The target is a glutaredoxin family protein from the Asgard group.

Target sequence: MHENLDFVKEDGEKNPCDIQVYALSTCGFCKRGLDFLRNNKITFRYIYVDQLKPDQRMKIKRDLRDKFEERLGFPFVVIDGGDKVLVGFTENKWKVAFLEA

Starting nanobody (VHH), numbered sequentially: QVQLVESGGGLVQAGGSLRLSCAASRRSSSIARMAWFRQAPGKEREFVAKIKLYRGTTTYGDSVKGRFTISRDNAEYLVYLQMDSLKPEDTAVYYCAAWRARLVGSDNEGPDYWGQGTQVTVSS

Here is the predicted structure of the unmutated complex.
């Protein structure tokens, strides 16, 4: 999703699924989510939506809201190209999604 | 609105084969999974096969495992059901179904969209 954006790829030892993280650079839960993936050595891609130009940021927020019909919250995680989503960082849900699959 | 259009149903002798097709409309860009269900007269609707469109991961109902194959053509937004070694018990209306993306941790709900169905009749 949004494959033409400058997502930052971080390679880990595990690649359980395709993981795209939409984050805010000033968000504590976003930092915790990214650190969870790093500490568990999981491959993922991320982008700081708040660091994009305003029109691009608004388009991304609209695209996510419309496609998934979910209230936006960050970090917003798109799994396997949109098969599943995670909204917000909850350690237990992230363990189930990425460590127990 | 997403519309699902089935084709390929018909009459076939036991031991024969049929291939069903399901096309999703262009508005299907939000579709994450597609599946086939079937319903015989007087019976509840039964899961047949499911495919996740991103990676092509498949799941089958026990009664069709080894005989039916679900596949996809993502370039055409098409999903197929190849039915081999058909039995009279496979006689049913076959429905294409589709799901939007799911929130992790929510209960698994039924499909968001259904096709109108196509009749498959297997004669002995």
């Amino acid at each position: 999703m949004h494959e033409n954006l400058d997502f930052v790829k971080e390679d880990g030892e595990k690649n359980p699924c395709d993981i795209q993280v939409y984050a805010l650079s000033t968000c504590g839960f976003c930092k915790r989510g990214l650190d969870f993936l790093r500490n568990n050595k999981i491959t993922f891609r991320y982008i700081y939506v708040d660091q994009l130009k305003p029109d691009q940021r608004m388009k991304i927020k609209r695209d996510l809201r419309d496609k998934f019909e979910e209230r936006l919250g960050f970090p917003f995680v798109v799994i396997d190209g949109g098969d599943k989503v995670l909204v917000g960082f909850t350690e237990n849900k992230w363990k189930v999604a990425f460590l127990e699959a | 609105q997403v519309q699902l259009v089935e084709s390929g149903g018909g009459l076939v002798q036991a031991g024969g084969s049929l291939r069903l097709s399901c096309a999703a409309s262009r508005r299907s860009s939000s579709i994450a999974r597609m599946a086939w269900f079937r319903q015989a007269p007087g019976k509840e609707r039964e899961f047949v096969a499911k495919i996740k469109l991103y990676r092509g991961t498949t799941t089958y109902g026990d009664s069709v495992k080894g005989r039916f194959t679900i596949s996809r053509d993502n370039a055409e937004y098409l999903v197929y059901l190849q039915m081999d070694s058909l039995k009279p018990e496979d006689t049913a209306v076959y429905y294409c179904a589709a799901w939007r993306a799911r929130l992790v941790g929510s209960d698994n709900e039924g499909p968001d969209y259904w096709g109108q169905g196509t009749q498959v009749t297997v004669s002995s």

All structures and binding effects here are computed rather than measured, so they may be mistaken.

## Variant 1

The nanobody takes A32→N, Y54→K and L103→E. On the target, A32 touches D83, Y54 hydrogen-bonds to D18 and lies against D80 and G81, and L103 rests on E70 and V85. Here is the call for this trio: predicted binding is sharply down. No reliable pose emerges. A glutamate beside the target's E70 could be repelled, but any of the three may be responsible.

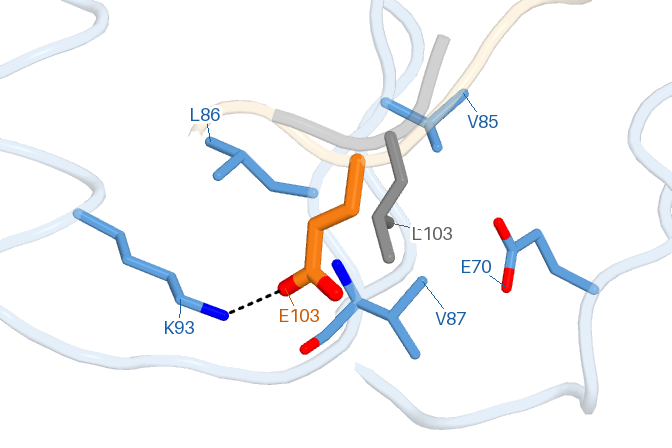
L103→E near target E70, V85 and L86, with the old side chain gray, the new one orange and target residues blue. These views use one predicted model apiece and draw its polar contacts as dashes; the discussion ignores those that don't recur across predictions.

## Variant 2

Next comes A32→N alone, replacing the methyl group that meets target D83. According to the prediction, this variant binds worse than the working design, still the starting sequence. Its placement is uncertain, but a short polar amide may be hard to bury here.

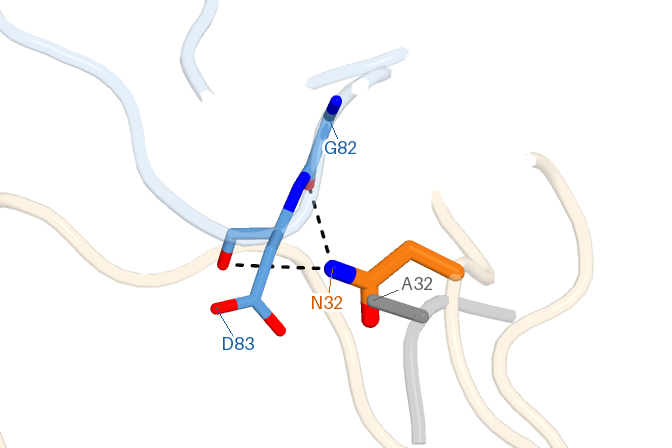
A32→N beside target G82 and D83.

## Variant 3

This variant combines R33→T, K52→R and R102→V. R33 and K52 both form salt bridges with target D83, while R102 hydrogen-bonds to D83 and V85, backbone to backbone. Against the target, the combination makes for a worse predicted binder. The model cannot place it convincingly. Threonine removes a charge partner for D83, which is one plausible cause.

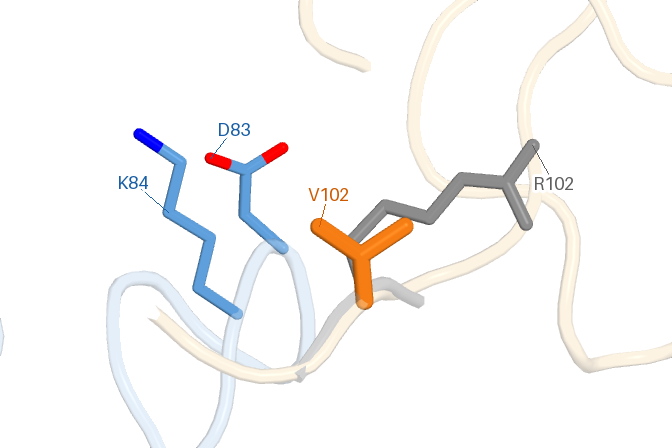
R102→V near target D83 and K84.

## Variant 4

Here the mutations are R33→I, K52→R and A101→N. The first two alter the pair that grips target D83, and A101 sits against target F68. With these installed, the nanobody is expected to prove a far inferior binder. There is no dependable complex to inspect. Putting a hydrocarbon by the acid and an amide by the aromatic ring may mismatch both sites.

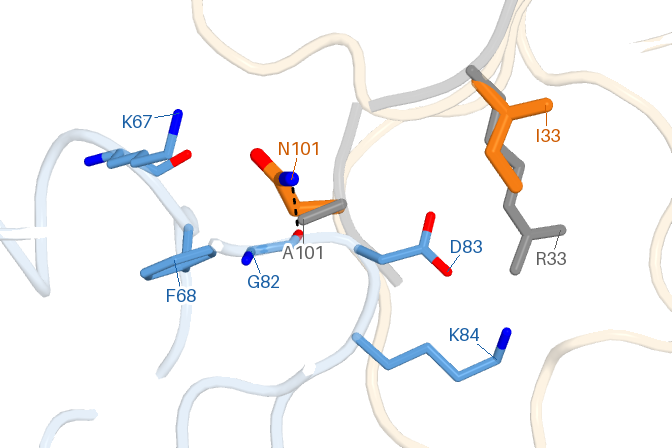
A101→N and R33→I, with target F68, D83 and K84.

## Variant 5

R33→K is tested alone. The arginine pairs with target D83 and also lies near the like-charged K84. The call for this mutation is that predicted binding goes down, and the pose becomes doubtful. Since lysine keeps the charge, arginine's reach or its flat, hydrogen-bonding guanidinium group probably matters too.

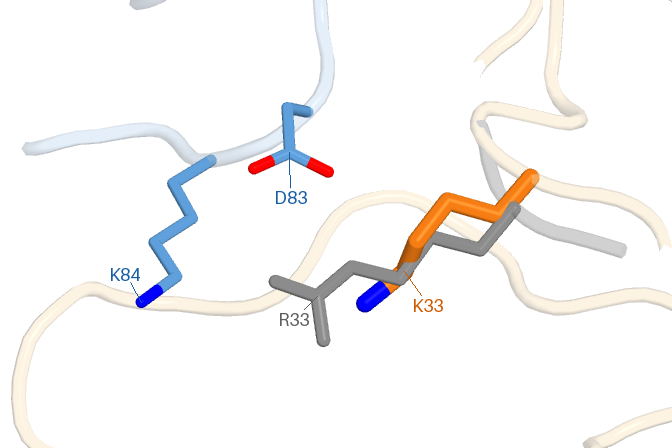
R33→K beside target D83 and K84.

## Variant 6

The mutations are S30→T, A32→M and S106→D. S30 only grazes target K67, A32 touches D83, and S106 has no regular partner. According to the prediction, this variant binds far better than the working design, and all three mutations carry forward.

T30 now packs against target K67, and M32 spans K67, F68, G82 and D83, while D106 stays out of contact. The nanobody's R27 also gains a salt bridge to target E69, and its V104 reaches K93. Extra nonpolar bulk in CDR1 plausibly fills space left open before, which would also fit the poor result with asparagine at 32. The individual contributions are not separated here.

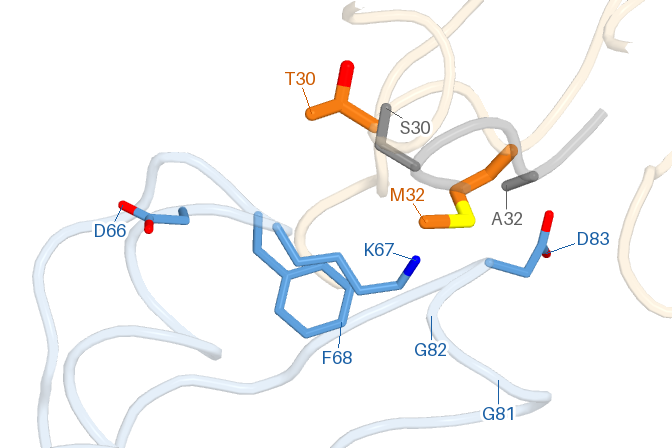
A32→M and S30→T, with target K67, F68, G82 and D83.

## Variant 7

Now the design takes Y54→F, R100→K and R102→G. Y54 hydrogen-bonds to target D18, R100 pairs with E69, and R102 binds the backbone of D83 and V85. Together they make for a much worse predicted binder, with no trustworthy pose. Removing the hydroxyl, shortening the basic side chain and loosening CDR3 with glycine could each contribute.

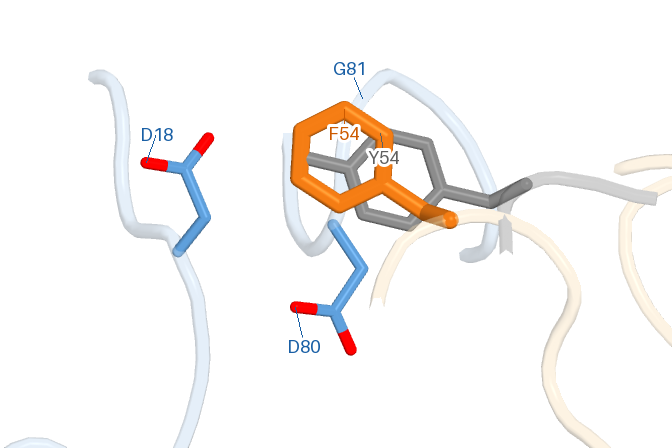
Y54→F near target D18, D80 and G81.

## Variant 8

This one carries Y54→K, R102→H and V104→E. Alongside the contacts of Y54 and R102 just described, V104 nestles among target K84, L86, K93 and A97 and hydrogen-bonds to the V85 backbone. With these installed, the design should prove a far inferior binder in the model. Its position is unresolved. Burying a carboxylate against L86 and A97 is likely costly, as is giving up the ring at 54.

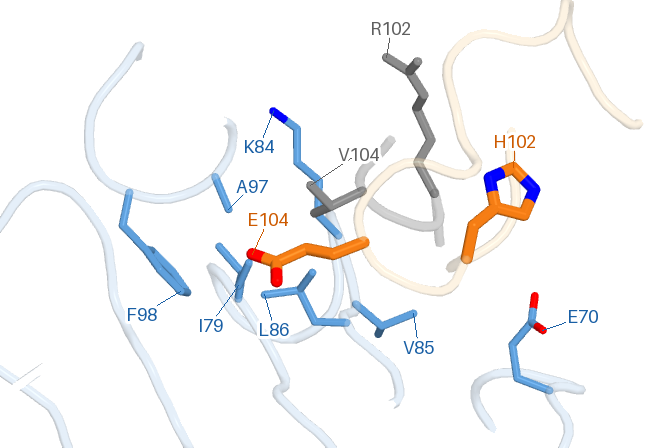
V104→E and R102→H laid onto the earlier design's pose, near target K84, V85, L86 and A97.

## Variant 9

S29→I is paired with Y54→F. S29 makes a backbone hydrogen bond to target K67, and Y54 has its hydrogen bond to D18. Here is the call for the pair: computed binding is steeply down.

I29 merely brushes K67. F54 still lies on D18, D80 and G81, but has no hydroxyl to donate. The salt bridges from R27 to target E69 and from K52 to D83 also vanish, as does V104's contact with K93. Both mutated sites lose a hydrogen bond, so either could be unsettling the interface.

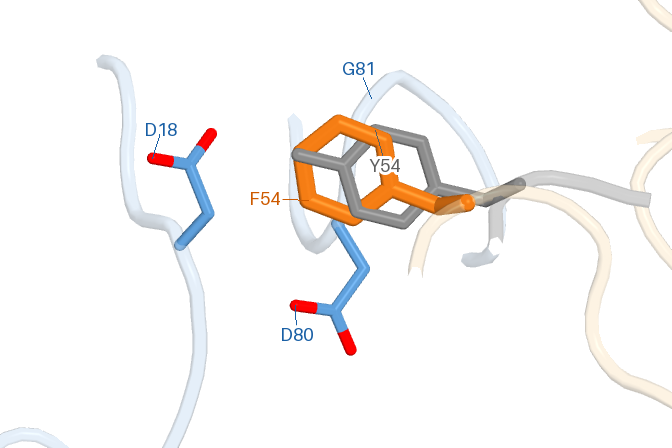
Y54→F against target D18, D80 and G81.

## Variant 10

I31→V trims a CDR1 residue with no lasting target contact. According to the prediction, the variant binds about as well as the working design, which stays unchanged. Valine makes no contact either, so the missing carbon apparently matters little.

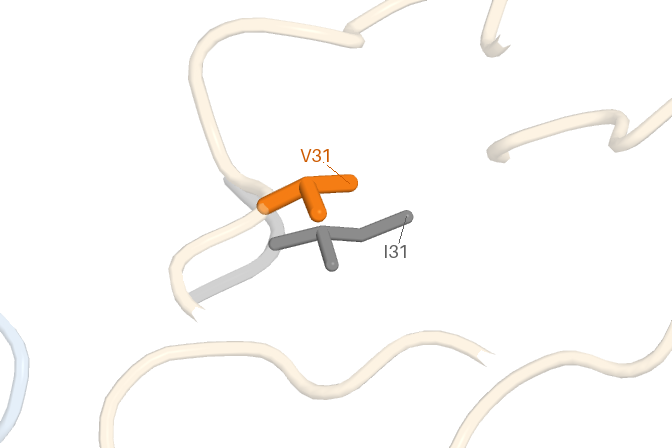
I31→V, with no target residue near enough to draw.

## Variant 11

The mutations are Y54→L, A101→T and R102→P, at residues that meet the target around D18, at F68 and along the D83 to V85 backbone, respectively. They make for a far worse predicted binder that cannot be placed with confidence. Proline lacks a backbone NH and could disrupt the pairing with the target's strand, while leucine cannot hydrogen-bond to D18.

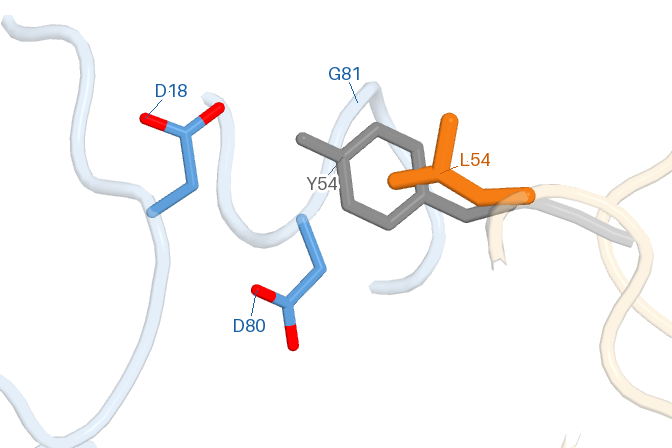
Y54→L laid onto the earlier design's pose, beside target D18, D80 and G81.

## Variant 12

T30→S reverts the residue resting on target K67, and I31→V again shortens its noncontacting neighbor. With both installed, the nanobody is predicted to be an inferior binder.

S30 hardly reaches K67, and the contacts from R27 to target E69 and V104 to K93 disappear. Because I31→V alone is neutral, the reversion is the likely cause. Threonine's methyl group seems to help seat CDR1 against the lysine.

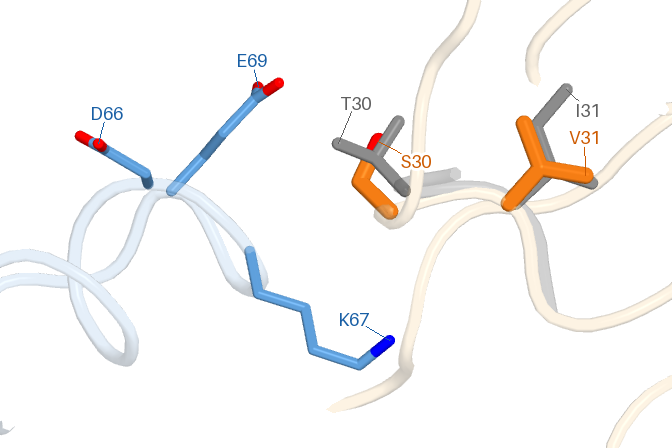
T30→S and I31→V, with target D66, K67 and E69.

## Variant 13

S28→A removes a hydroxyl from a residue with no consistent target contact. The call for this mutation is that predicted binding goes up, and it joins the working design.

A28 does not touch the target either. However, R27 now packs against target E69 and R55 against D80, while K52 loses its salt bridge to D83. A shift in the loop's preferred shape is possible, but the contacts do not clearly explain the gain.

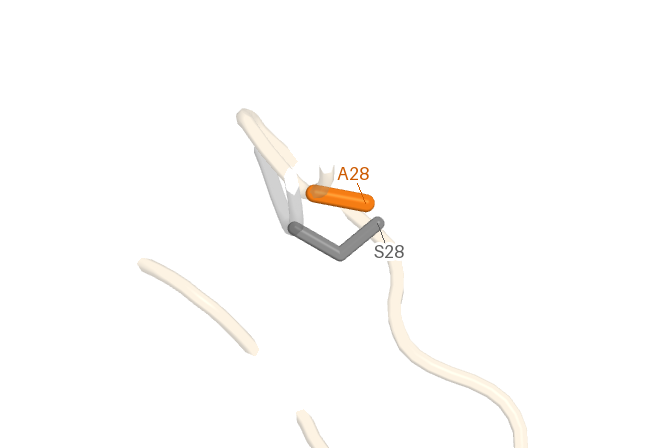
S28→A, with no target residue close enough to show.

## Variant 14

This variant has R27→Y, R33→T and R55→H. The three arginines pair with target E69, D83 and D80, respectively, and R27 also hydrogen-bonds to the D66 backbone. According to the prediction, it binds far worse than the working design.

Y27 loses contact, T33 scarcely meets D83, and H55 touches D80 without a salt bridge. M32 slips off target F68 and D83, and Y54 trades D18 for the backbone of target M1. K52 regains D83, but that seemingly cannot offset removing three positive charges from an acidic surface.

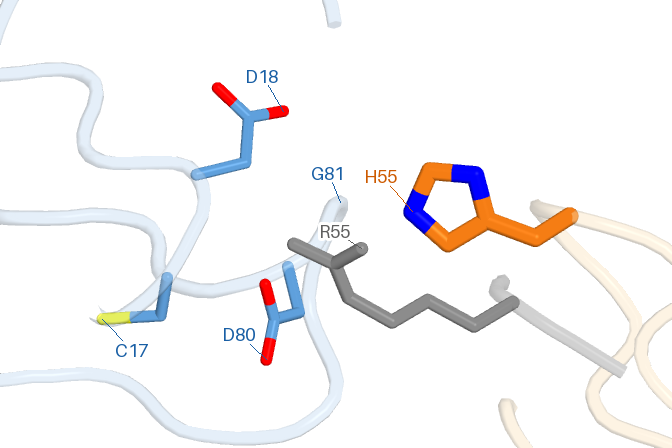
R55→H near target D18, D80 and G81.

## Variant 15

R27→G removes the side chain that reaches target D66 and E69, and R102→L changes a residue that binds through its main chain. The pair makes for a worse predicted binder.

L102 keeps the backbone hydrogen bonds to target D83 and V85, whereas G27 touches nothing consistently and M32 loses F68. That points toward position 27, although neither mutation is tested alone.

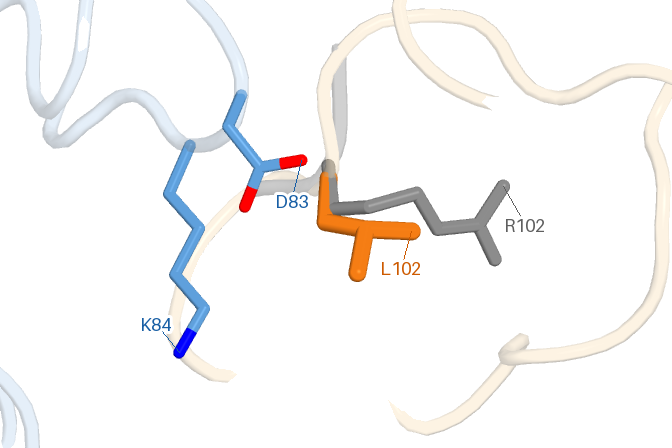
R102→L beside target D83 and K84.

## Variant 16

Next are S29→Y, R33→H and V104→Y. S29 hydrogen-bonds to target K67 through backbone, R33 pairs with D83, and V104 occupies the patch around L86 and A97. With these installed, the design is expected to prove a markedly inferior binder.

Y29 hydrogen-bonds to target D66, H33 holds D83 by a hydrogen bond instead of a salt bridge, and Y104 swaps K93 for V96. R27 gains a salt bridge to D66, but packing is lost at target E69, F68 and D80. The large rings may displace the loops, and histidine is probably a poorer partner for the acid.

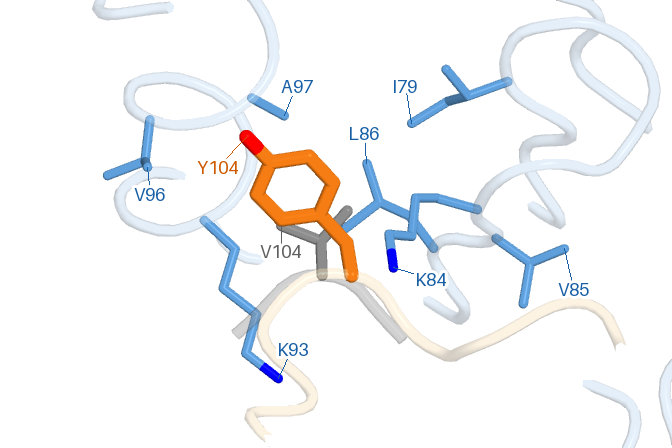
V104→Y among target K84, L86, V96 and A97.

## Variant 17

E109→D shortens a CDR3 acid that has no steady partner on the target. Here is the call: predicted binding is essentially flat, and the mutation is not kept. D109 also stays clear of the target, and R27 loses some packing on target E69 at no evident cost.

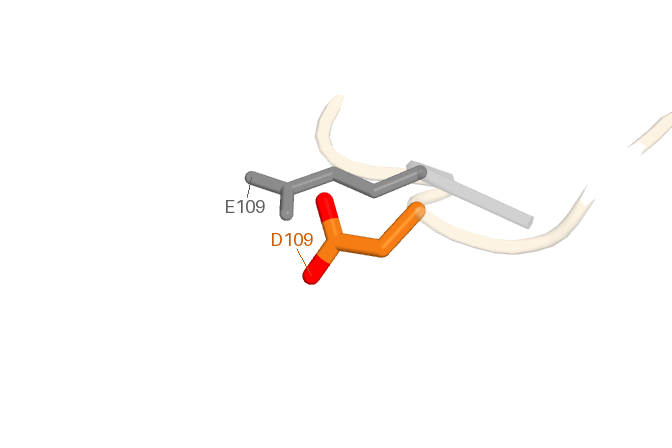
E109→D, with no target residue within drawing range.

## Variant 18

I31→V returns, now with G110→D. Neither original residue regularly touches the target. According to the prediction, this variant binds better than the working design, and both mutations are retained.

The new residues make no contacts, and R27's packing on target E69 and S29's hydrogen bond to K67 drop out, so the interface does not explain the gain. Given the earlier neutral result for I31→V, G110→D is the likelier contributor, perhaps by stiffening CDR3, but it is not isolated.

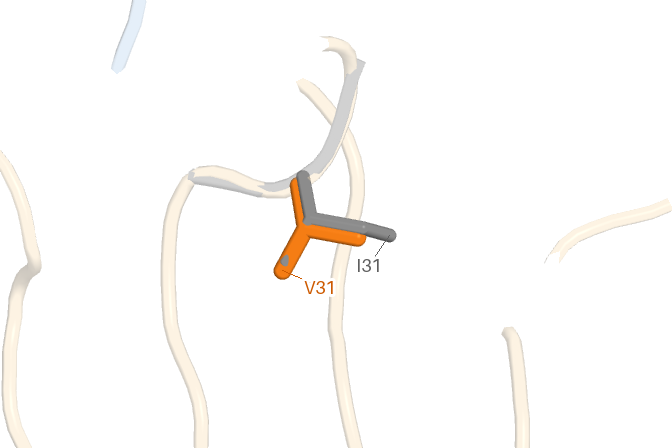
I31→V, which has no target residue close enough to display.

## Variant 19

R27→S comes with Y54→F. R27 engages target E69 and the D66 backbone, and Y54 hydrogen-bonds to D18. Against the target, the pair makes for a much worse predicted binder.

S27 falls out of contact, and F54 keeps its packing but not the hydrogen bond. S29 recovers target K67 and R100 packs on E69, yet M32 loses F68 and R55 loses its packing on D80. Removing polar anchors from two loops probably accounts for the drop.

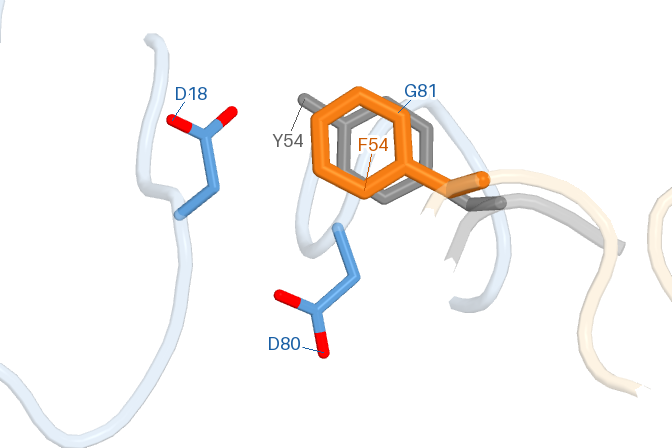
Y54→F alongside target D18, D80 and G81.

## What the target wants

The best design is variant 18, carrying S28→A, S30→T, I31→V, A32→M, S106→D and G110→D. It is predicted to bind far better than the start, with a confidently modelled interface.

Final sequence: QVQLVESGGGLVQAGGSLRLSCAASRRASTVMRMAWFRQAPGKEREFVAKIKLYRGTTTYGDSVKGRFTISRDNAEYLVYLQMDSLKPEDTAVYYCAAWRARLVGDDNEDPDYWGQGTQVTVSS

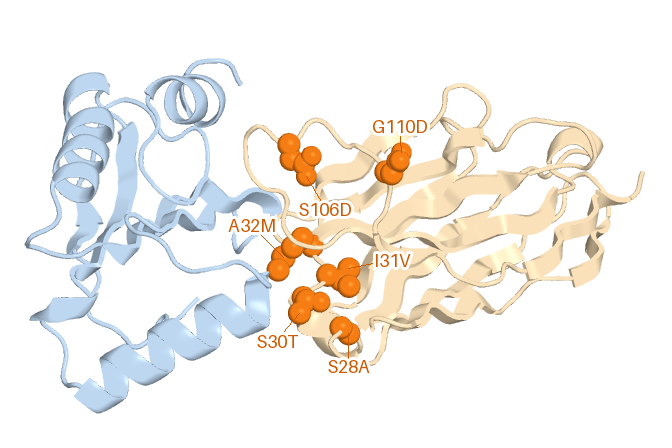
The final complex, with the target pale blue, the nanobody pale orange and side chains that differ from the start as orange spheres.

The predictions favor positive side chains facing the target's acids: R27 and R100 at E69, R33 and K52 at D83, and R55 at D80. The evidence is clearest at 33, where even lysine falls short.

They also favor close nonpolar packing, with T30 on target K67, M32 across K67, F68, G82 and D83, and A101 on F68. In CDR3, the backbone of 102 and 104 pairs with the target's strand, while L103 covers target V85 and the compact V104 fits against L86 and A97. Tyrosine appears best at 54, offering a ring for target D80 and G81 and a hydroxyl for D18. Every variant replacing it fares far worse, though always with other mutations present.

The predictions argue against stripping the arginines or putting asparagine at 32. More tentatively, they disfavor acids at 103 or 104, bulky residues at 29 or 104, and proline or glycine at 102. Positions outside the interface remain worth exploring, since predicted gains also come from residues that make no steady contact with the target.